Scientist: The target is a DUF2624 domain-containing protein: MENVHPMIQQIVNQRINQVTADELYQQAVQFGIPISKDQAARVAGRVHGKNINLFDSAGQKTLRQILVEELGQNMAERLNRRFEELMAKYQ

The starting antibody Fv is: VH: QVQLVESGGGVVQPGRSLRLSCAASGFTFSNYNMHWVRQAPGKGLEWVAVMGSDGGNKDYVDSVKGRFTISRDNSKNTLYLQMNRLRAEDTAVYYCARSAGGKSYLLKPIIENNMAVWGQGTTVTVSS VL: DIQMTQSPSSLSASVGDRVTITCRASQGIQINLGWYQQKPGKAPKRLIYAAYKLDSGVPSRFSGSGSGTEFTLTISSVQPEDFVTYYCLQTGSLPLTFGGGTKVEIK

Here is the predicted structure of the unmutated complex.
Amino acid sequence: MENVHPMIQQIVNQRINQVTADELYQQAVQFGIPISKDQAARVAGRVHGKNINLFDSAGQKTLRQILVEELGQNMAERLNRRFEELMAKYQ
Amino acid sequence: QVQLVESGGGVVQPGRSLRLSCAASGFTFSNYNMHWVRQAPGKGLEWVAVMGSDGGNKDYVDSVKGRFTISRDNSKNTLYLQMNRLRAEDTAVYYCARSAGGKSYLLKPIIENNMAVWGQGTTVTVSS
Amino acid sequence: DIQMTQSPSSLSASVGDRVTITCRASQGIQINLGWYQQKPGKAPKRLIYAAYKLDSGVPSRFSGSGSGTEFTLTISSVQPEDFVTYYCLQTGSLPLTFGGGTKVEIK
Repeated sequence: MENVHPMIQQIVNQRINQVTADELYQQAVQFGIPISKDQAARVAGRVHGKNINLFDSAGQKTLRQILVEELGQNMAERLNRRFEELMAKYQ
Repeated sequence: QVQLVESGGGVVQPGRSLRLSCAASGFTFSNYNMHWVRQAPGKGLEWVAVMGSDGGNKDYVDSVKGRFTISRDNSKNTLYLQMNRLRAEDTAVYYCARSAGGKSYLLKPIIENNMAVWGQGTTVTVSS
Repeated sequence: DIQMTQSPSSLSASVGDRVTITCRASQGIQINLGWYQQKPGKAPKRLIYAAYKLDSGVPSRFSGSGSGTEFTLTISSVQPEDFVTYYCLQTGSLPLTFGGGTKVEIK
């Protein structure tokens, strides 16, 4: 994760902090992870505008806590794995 | 194998219409944004239009707005460019191009407008 | 609209030379820039996307750098097949805009 190109980190952080419920739902569909629209709305509401940095330990801890609480351990881990797989292409 | 093949070019008089087609194969067409890019003889590349993967989002270079219409038929894996009121300055080789990957919200600026796969082009000549 | 100023418009080089091509954007585009190669009579081929990412199958002598408004394509040791035309493309906002192109000629 810290090996991801700095400008990719900036783009991803900007995008996640502006995310809407529908956008998050569609991203989960694209990752093949079956979350509900209500779950997507709760996660987006807790993430939007919080300036979470997905590439430092504090932001990763915050996001993990949100995902586990709203989606459960298994879905949170699957989303994180797909995100890491995506980021591995952008070092 | 991923392939794009343009057709429908030809020689037409100014003021006439022409419809270009781009046949796609070897990938899930409905997952990708598609573009038209043109190149006038001896000149550089000019982006012309984009069509979103779902058929909803489209945009054009100013010089063709109101005259050209981009469309797609996902059931036929085909992209189209309807060119009306053609002018001499529309003379070019027209390429269709596919975006780099499927949809991604997080990397949308990197993926959606980055033309990774190109056809070989079809020539449009507008002359009297 | 974002204007792309590509320089030089042409250059001459010998095989083995280091070649540098520059694009400048009229507004910040982060790393939303691609580099394309075009041989005479052929469709463009993408070399680099995201300013720095080398496309698969592209030789490692090609590299890209820059962010914001200034971007560079470098060929570390130009080969006979590299004496063709190169374009940058900004992909940060519509309408997409190409640079004017750089023709690399054999000296």

Every effect on binding discussed here, like every structure, is computed rather than measured.

Numbering each chain sequentially, what comes of heavy L to F at position 106 with light Q to N at position 30?

Colleague: Predicted affinity is lower. Heavy L106, in CDR-H3, rests against target I16 and F83. The ring keeps these and reaches V12 and F31, but the backbone hydrogen bond to Q27 disappears. The shorter light N30 still meets target M7 but loses its hydrogen bond to Q14. Either loss could matter. The start remains the working design, which changes only if a variant beats it.

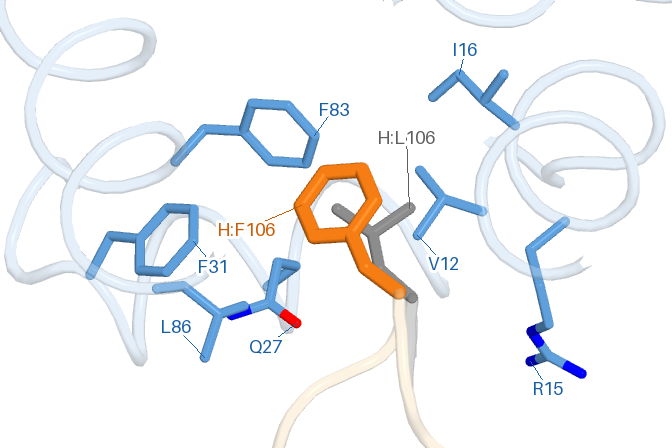
Heavy L to F at position 106 near target I16, Q27 and F83, with old side chains gray, new ones orange and target residues blue. The close-ups each come from a single predicted structure, whose polar contacts are dashed; the text follows the consensus of the predictions, so the two can differ.

Scientist: What about heavy K to S at position 103, S to V at 104 and Y to R at 105?

Colleague: Predicted affinity falls sharply. Position 103 stays marginal, while V104 trades a hydrogen bond to target Q27 for contact with L86. R105 keeps its backbone hydrogen bonds but gives up the tyrosine's packing against target R15, V19 and E23. A positive charge near R15 may also be unwelcome.

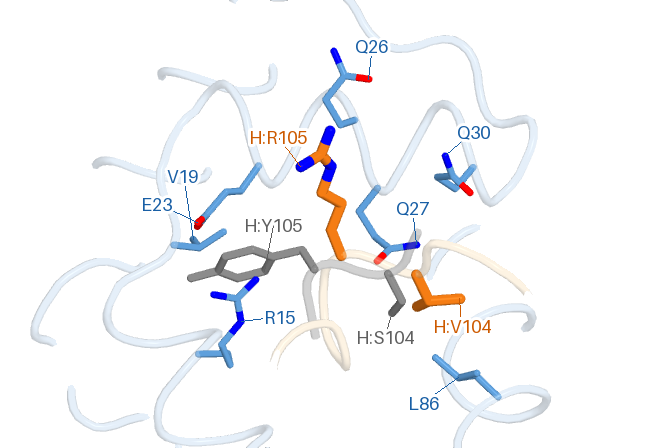
Heavy Y to R at position 105 and S to V at 104, with target R15, E23 and Q27.

Scientist: And heavy L to P at position 106 alone?

Colleague: It is much less likely to bind, by the model, which finds no reliable placement. Proline lacks an amide hydrogen and stiffens the backbone, so it probably disrupts both the bond to target Q27 and the packing against I16 and F83.

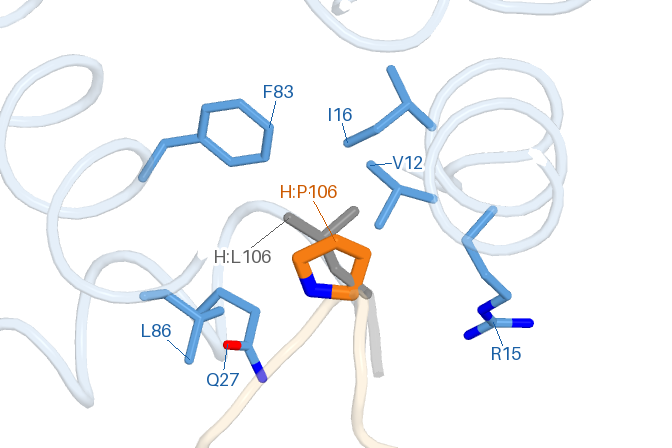
Heavy L to P at position 106, with target I16, Q27 and F83.

Scientist: How about light I to F at position 31, Y to F at 49 and Y to H at 52?

Colleague: Predicted binding is greatly reduced, and the pose is uncertain. Light I31, in CDR-L1, sat against target M7, I8 and I11. Light Y52, in CDR-L2, met target H5 and hydrogen-bonded to the Y90 backbone, whereas framework Y49 only grazed Y90. Disturbing the two close contacts is a plausible cause.

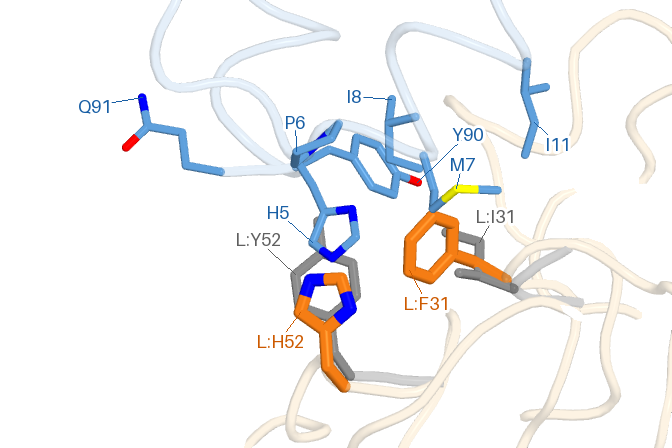
Light I to F at position 31 and Y to H at 52, overlaid on the earlier pose by target H5, M7 and Y90.

Scientist: Suppose heavy Y to F at position 105 accompanies light Y to L at position 52?

Colleague: Predicted affinity is far lower. Without its hydroxyl, heavy F105 loses the hydrogen bond to target E23 and moves toward V12, F83 and L86. Light L52 still touches target H5 but has no hydroxyl for the Y90 backbone, and light K53 loses its bond to the K89 backbone. This variant cannot separate the edits.

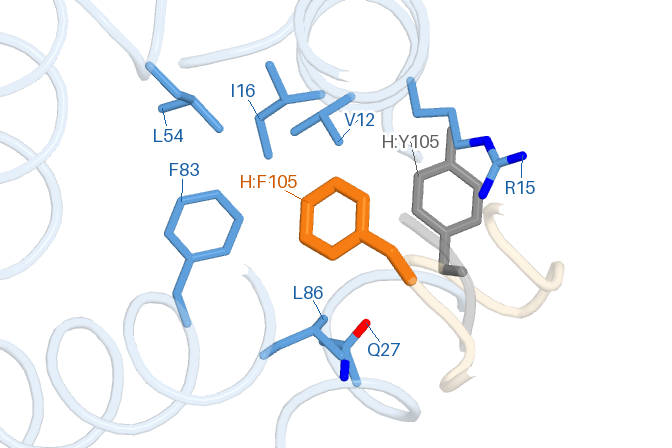
Heavy Y to F at position 105, with target V12, R15, F83 and L86.

Scientist: What does light N to F at position 32 do?

Colleague: Predicted affinity rises. The asparagine had no lasting target contact, whereas the ring lies against I11. It probably extends the hydrophobic cover that light I31 and heavy I110 give this helix. F32 joins the working design.

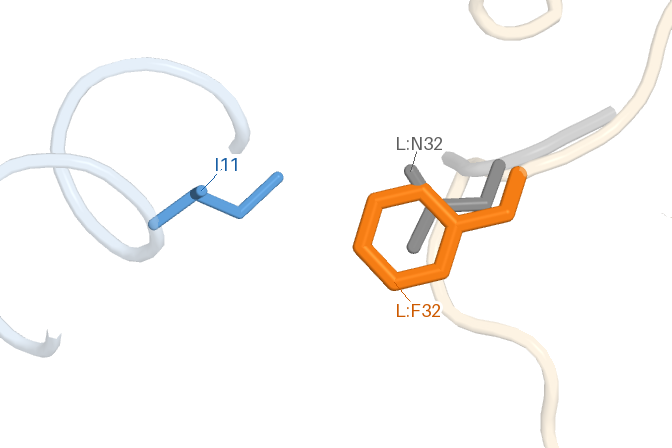
Light N to F at position 32, beside target I11.

Scientist: Next, heavy N to S at position 31, K to D at 103 and Y to F at 105?

Colleague: Predicted binding is reduced. Position 31 stays clear of the target. D103 leaves target Q30 for a salt bridge with K89 and a hydrogen bond to Y90. However, F105 again turns toward V12 and F83, the pose shifts, and heavy L106 and L107 lose contact with F83, L86 and M87. That displacement may outweigh the new bonds.

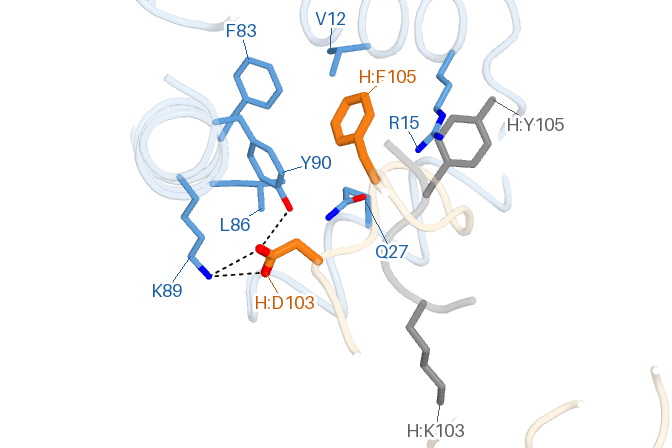
Heavy Y to F at position 105 and K to D at 103, with target F83, K89 and Y90.

Scientist: And heavy K to R at position 108 with light Y to W at position 52?

Colleague: The pair is expected to reduce affinity. Heavy K108 only brushed target R15, while arginine brings a like charge close to it. Light W52 gains a hydrogen bond to target H5 but loses the I8 contact and the bond to the Y90 backbone. Repulsion, poorer fit or both could be responsible.

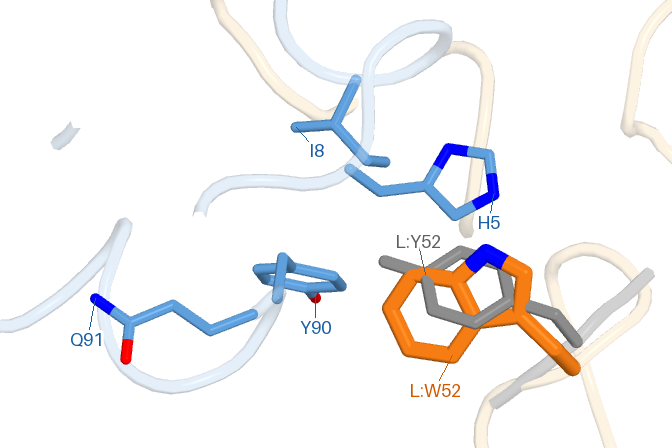
Light Y to W at position 52, with target H5, I8 and Y90.

Scientist: What of heavy P to T at position 109 and I to L at 110, plus light F to Y at position 32?

Colleague: Predicted affinity drops. Heavy T109 hardly reaches target R15, where proline packed. Heavy L110 keeps I11 but loses I8, and the more polar light Y32 only skims I11. Each edit loosens contact with the same helix.

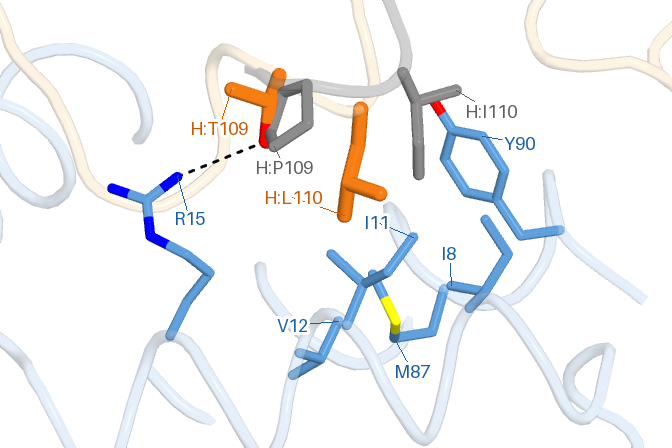
Heavy I to L at position 110 and P to T at 109, with target I8, I11 and R15.

Scientist: How does light I to V at position 31 fare?

Colleague: It is less likely to bind, by the model. Valine, one carbon smaller, keeps target M7 but loses I8 and I11, suggesting that this patch needs isoleucine's reach.

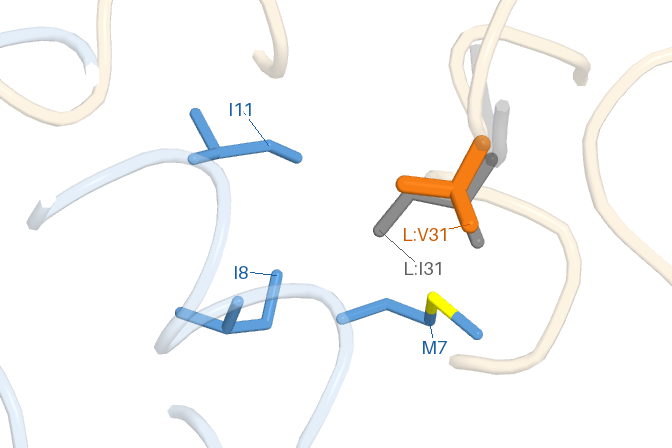
Light I to V at position 31, with target M7, I8 and I11.

Scientist: And heavy L to G at position 107?

Colleague: Predicted affinity falls steeply, and no dependable pose emerges. Leucine lay across target L86, M87 and Y90. Glycine removes that hydrophobic anchor and may also loosen the loop.

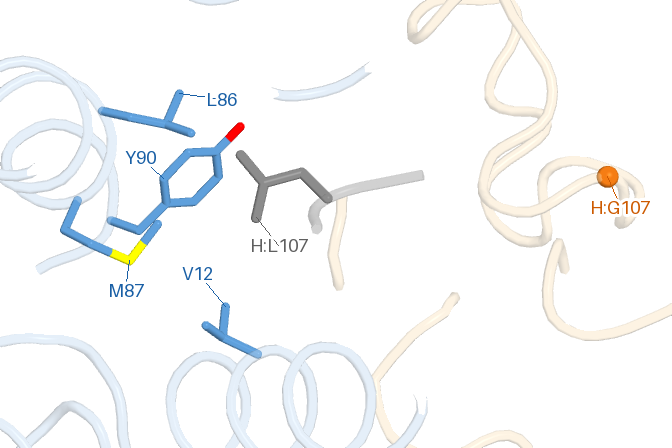
Heavy L to G at position 107, overlaid on the earlier pose by target L86, M87 and Y90.

Scientist: Now heavy K to E at position 103, with light Q to N at position 30 and F to N at 32?

Colleague: Predicted affinity is lower. Heavy E103 only grazes target Q27 and Q30, forming no salt bridge. Light N30 scarcely meets target M7, and N32 gives up I11, undoing an edit that helped on its own.

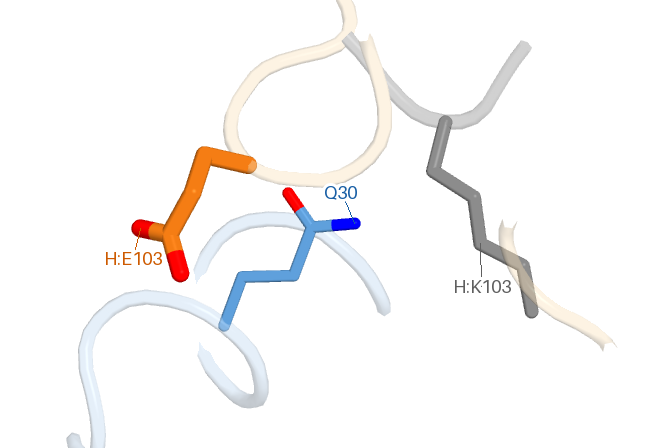
Heavy K to E at position 103 near target Q30, with the old binder overlaid on the new pose.

Scientist: What happens with heavy Y to F at position 105 and I to F at 111?

Colleague: Predicted binding is improved, and both edits enter the working design. This time F105 stays against target V19 and E23, packs against Q27 and keeps its backbone bonds to R15 and Q27, though the hydroxyl's bonds are gone. Position 111 only brushes target Y90, before and after. The contacts don't clearly explain the gain, but the ring's placement seems to depend on the accompanying edits.

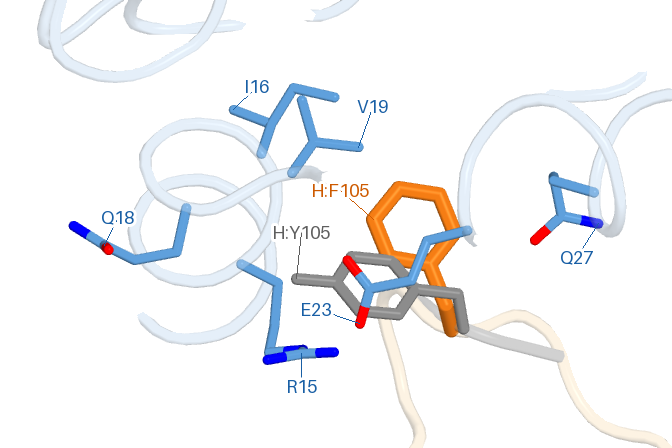
Heavy Y to F at position 105, with target R15, V19, E23 and Q27.

Scientist: Then heavy G to S at position 102, L to F at 106 and P to Y at 109?

Colleague: Together they are expected to reduce affinity greatly. S102 loses a faint contact, F106 adds target Q27 to the leucine's partners, and Y109 hydrogen-bonds to R15. But heavy I110 leaves target I11, and light Y52 loses its bond to the Y90 backbone. The larger rings may unseat contacts elsewhere.

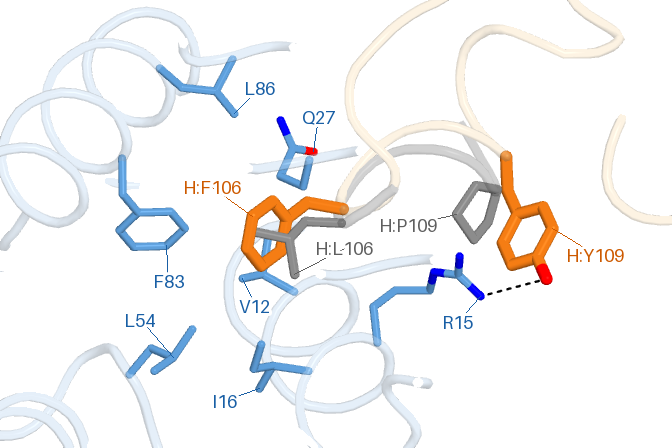
Heavy L to F at position 106 and P to Y at 109, with target R15, I16 and F83.

Scientist: What about heavy L to Y at position 106, L to I at 107 and F to L at 111?

Colleague: Predicted affinity is much lower, and the pose shifts. Y106 reaches target F31 and L86 but leaves I16. I107 keeps only Y90, losing L86 and M87, while position 111 remains peripheral. Leucine's shape seems to matter here, beyond its hydrophobicity.

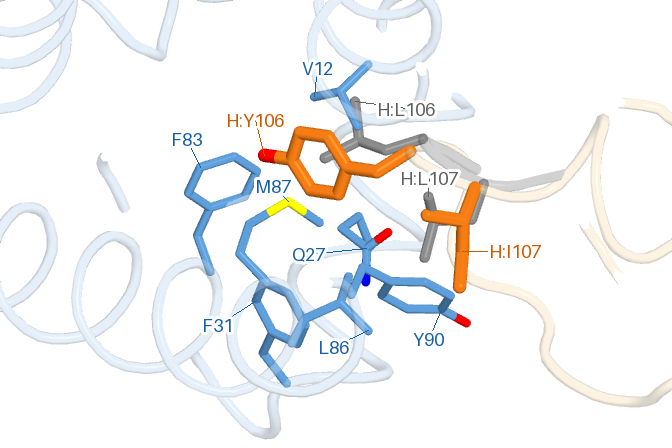
Heavy L to Y at position 106 and L to I at 107, with target F83, L86, M87 and Y90.

Scientist: And heavy G to S at position 102, K to D at 103 and M to I at 115?

Colleague: Predicted affinity is higher, so the working design takes all three. Where lysine merely grazed target Q30, D103 meets L86, forms a salt bridge with K89 and hydrogen-bonds to Y90, this time with the leucines' contacts intact. Heavy P109 also gains target I11. S102 hardly touches the target and I115 makes no steady contact, so aspartate is the likeliest contributor, though it is not isolated.

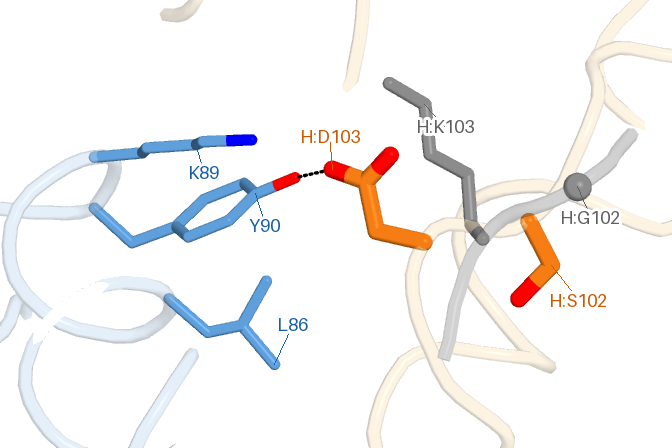
Heavy K to D at position 103 and G to S at 102, with target L86, K89 and Y90.

Scientist: What follows from heavy D to V at position 103 and S to P at 104?

Colleague: Predicted affinity falls. Valine cannot keep the polar bonds to target K89 and Y90, and proline exchanges serine's hydrogen bond to Q27 for contact with L86. This stretch appears to favor polar side chains.

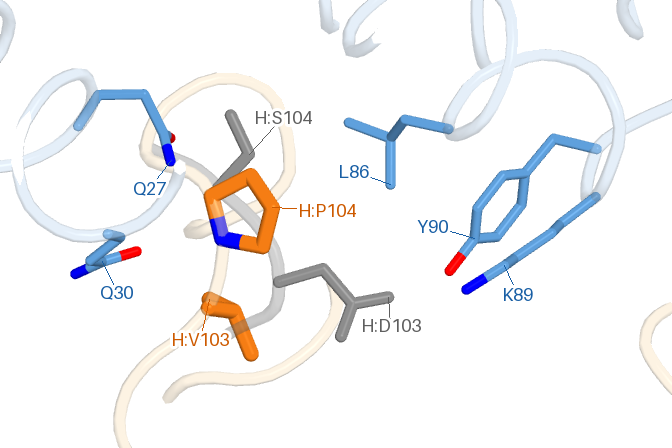
Heavy D to V at position 103 and S to P at 104, with target Q27, K89 and Y90.

Scientist: And light Y to L at position 52 by itself?

Colleague: Predicted binding is sharply reduced. Leucine keeps target H5 but loses I8 and the bond to the Y90 backbone. Light I31 also leaves I8, and light K53 lets go of K89 and Y90. Heavy F111 gains contact with Y90, evidently too little to compensate. The tyrosine seems to position its neighbors too.

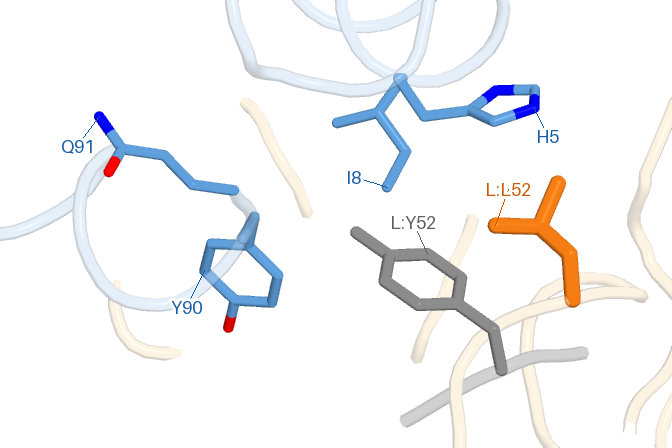
Light Y to L at position 52, with target H5, I8 and Y90.

Scientist: Which design comes out best overall?

Colleague: The one carrying light F32 and heavy S102, D103, F105, F111 and I115. Its predicted affinity is far higher than the start's, and its interface is confidently modelled: VH: QVQLVESGGGVVQPGRSLRLSCAASGFTFSNYNMHWVRQAPGKGLEWVAVMGSDGGNKDYVDSVKGRFTISRDNSKNTLYLQMNRLRAEDTAVYYCARSAGSDSFLLKPIFENNIAVWGQGTTVTVSS VL: DIQMTQSPSSLSASVGDRVTITCRASQGIQIFLGWYQQKPGKAPKRLIYAAYKLDSGVPSRFSGSGSGTEFTLTISSVQPEDFVTYYCLQTGSLPLTFGGGTKVEIK

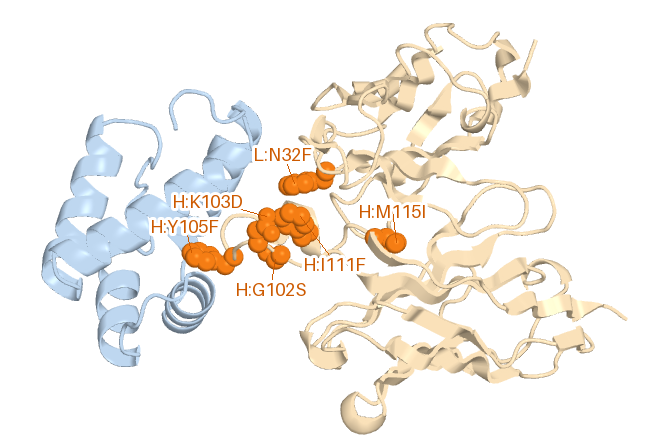
The final complex, with the target pale blue, the binder pale orange and side chains differing from the start as orange spheres.

Scientist: So what does this target want from a binder?

Colleague: The predictions favor closely fitted hydrophobic side chains on its helices. That means leucine at heavy 106 for target V12, I16 and F83, and at heavy 107 for L86, M87 and Y90. Light I31 and F32, with heavy P109 and I110, cover the M7, I8 and I11 patch. Heavy 105 suits an aromatic ring beside target V19 and E23, with its backbone bonded to R15 and Q27.

Around these, the model favors specific polar partners: heavy D103 for target K89 and Y90, heavy S104 for Q27, and light Y52 and K53 for the Y90 and K89 backbones. It argues against proline or rings at heavy 106, shrinking heavy 107 or light 31, replacing light Y52 and, more tentatively, arginine near target R15.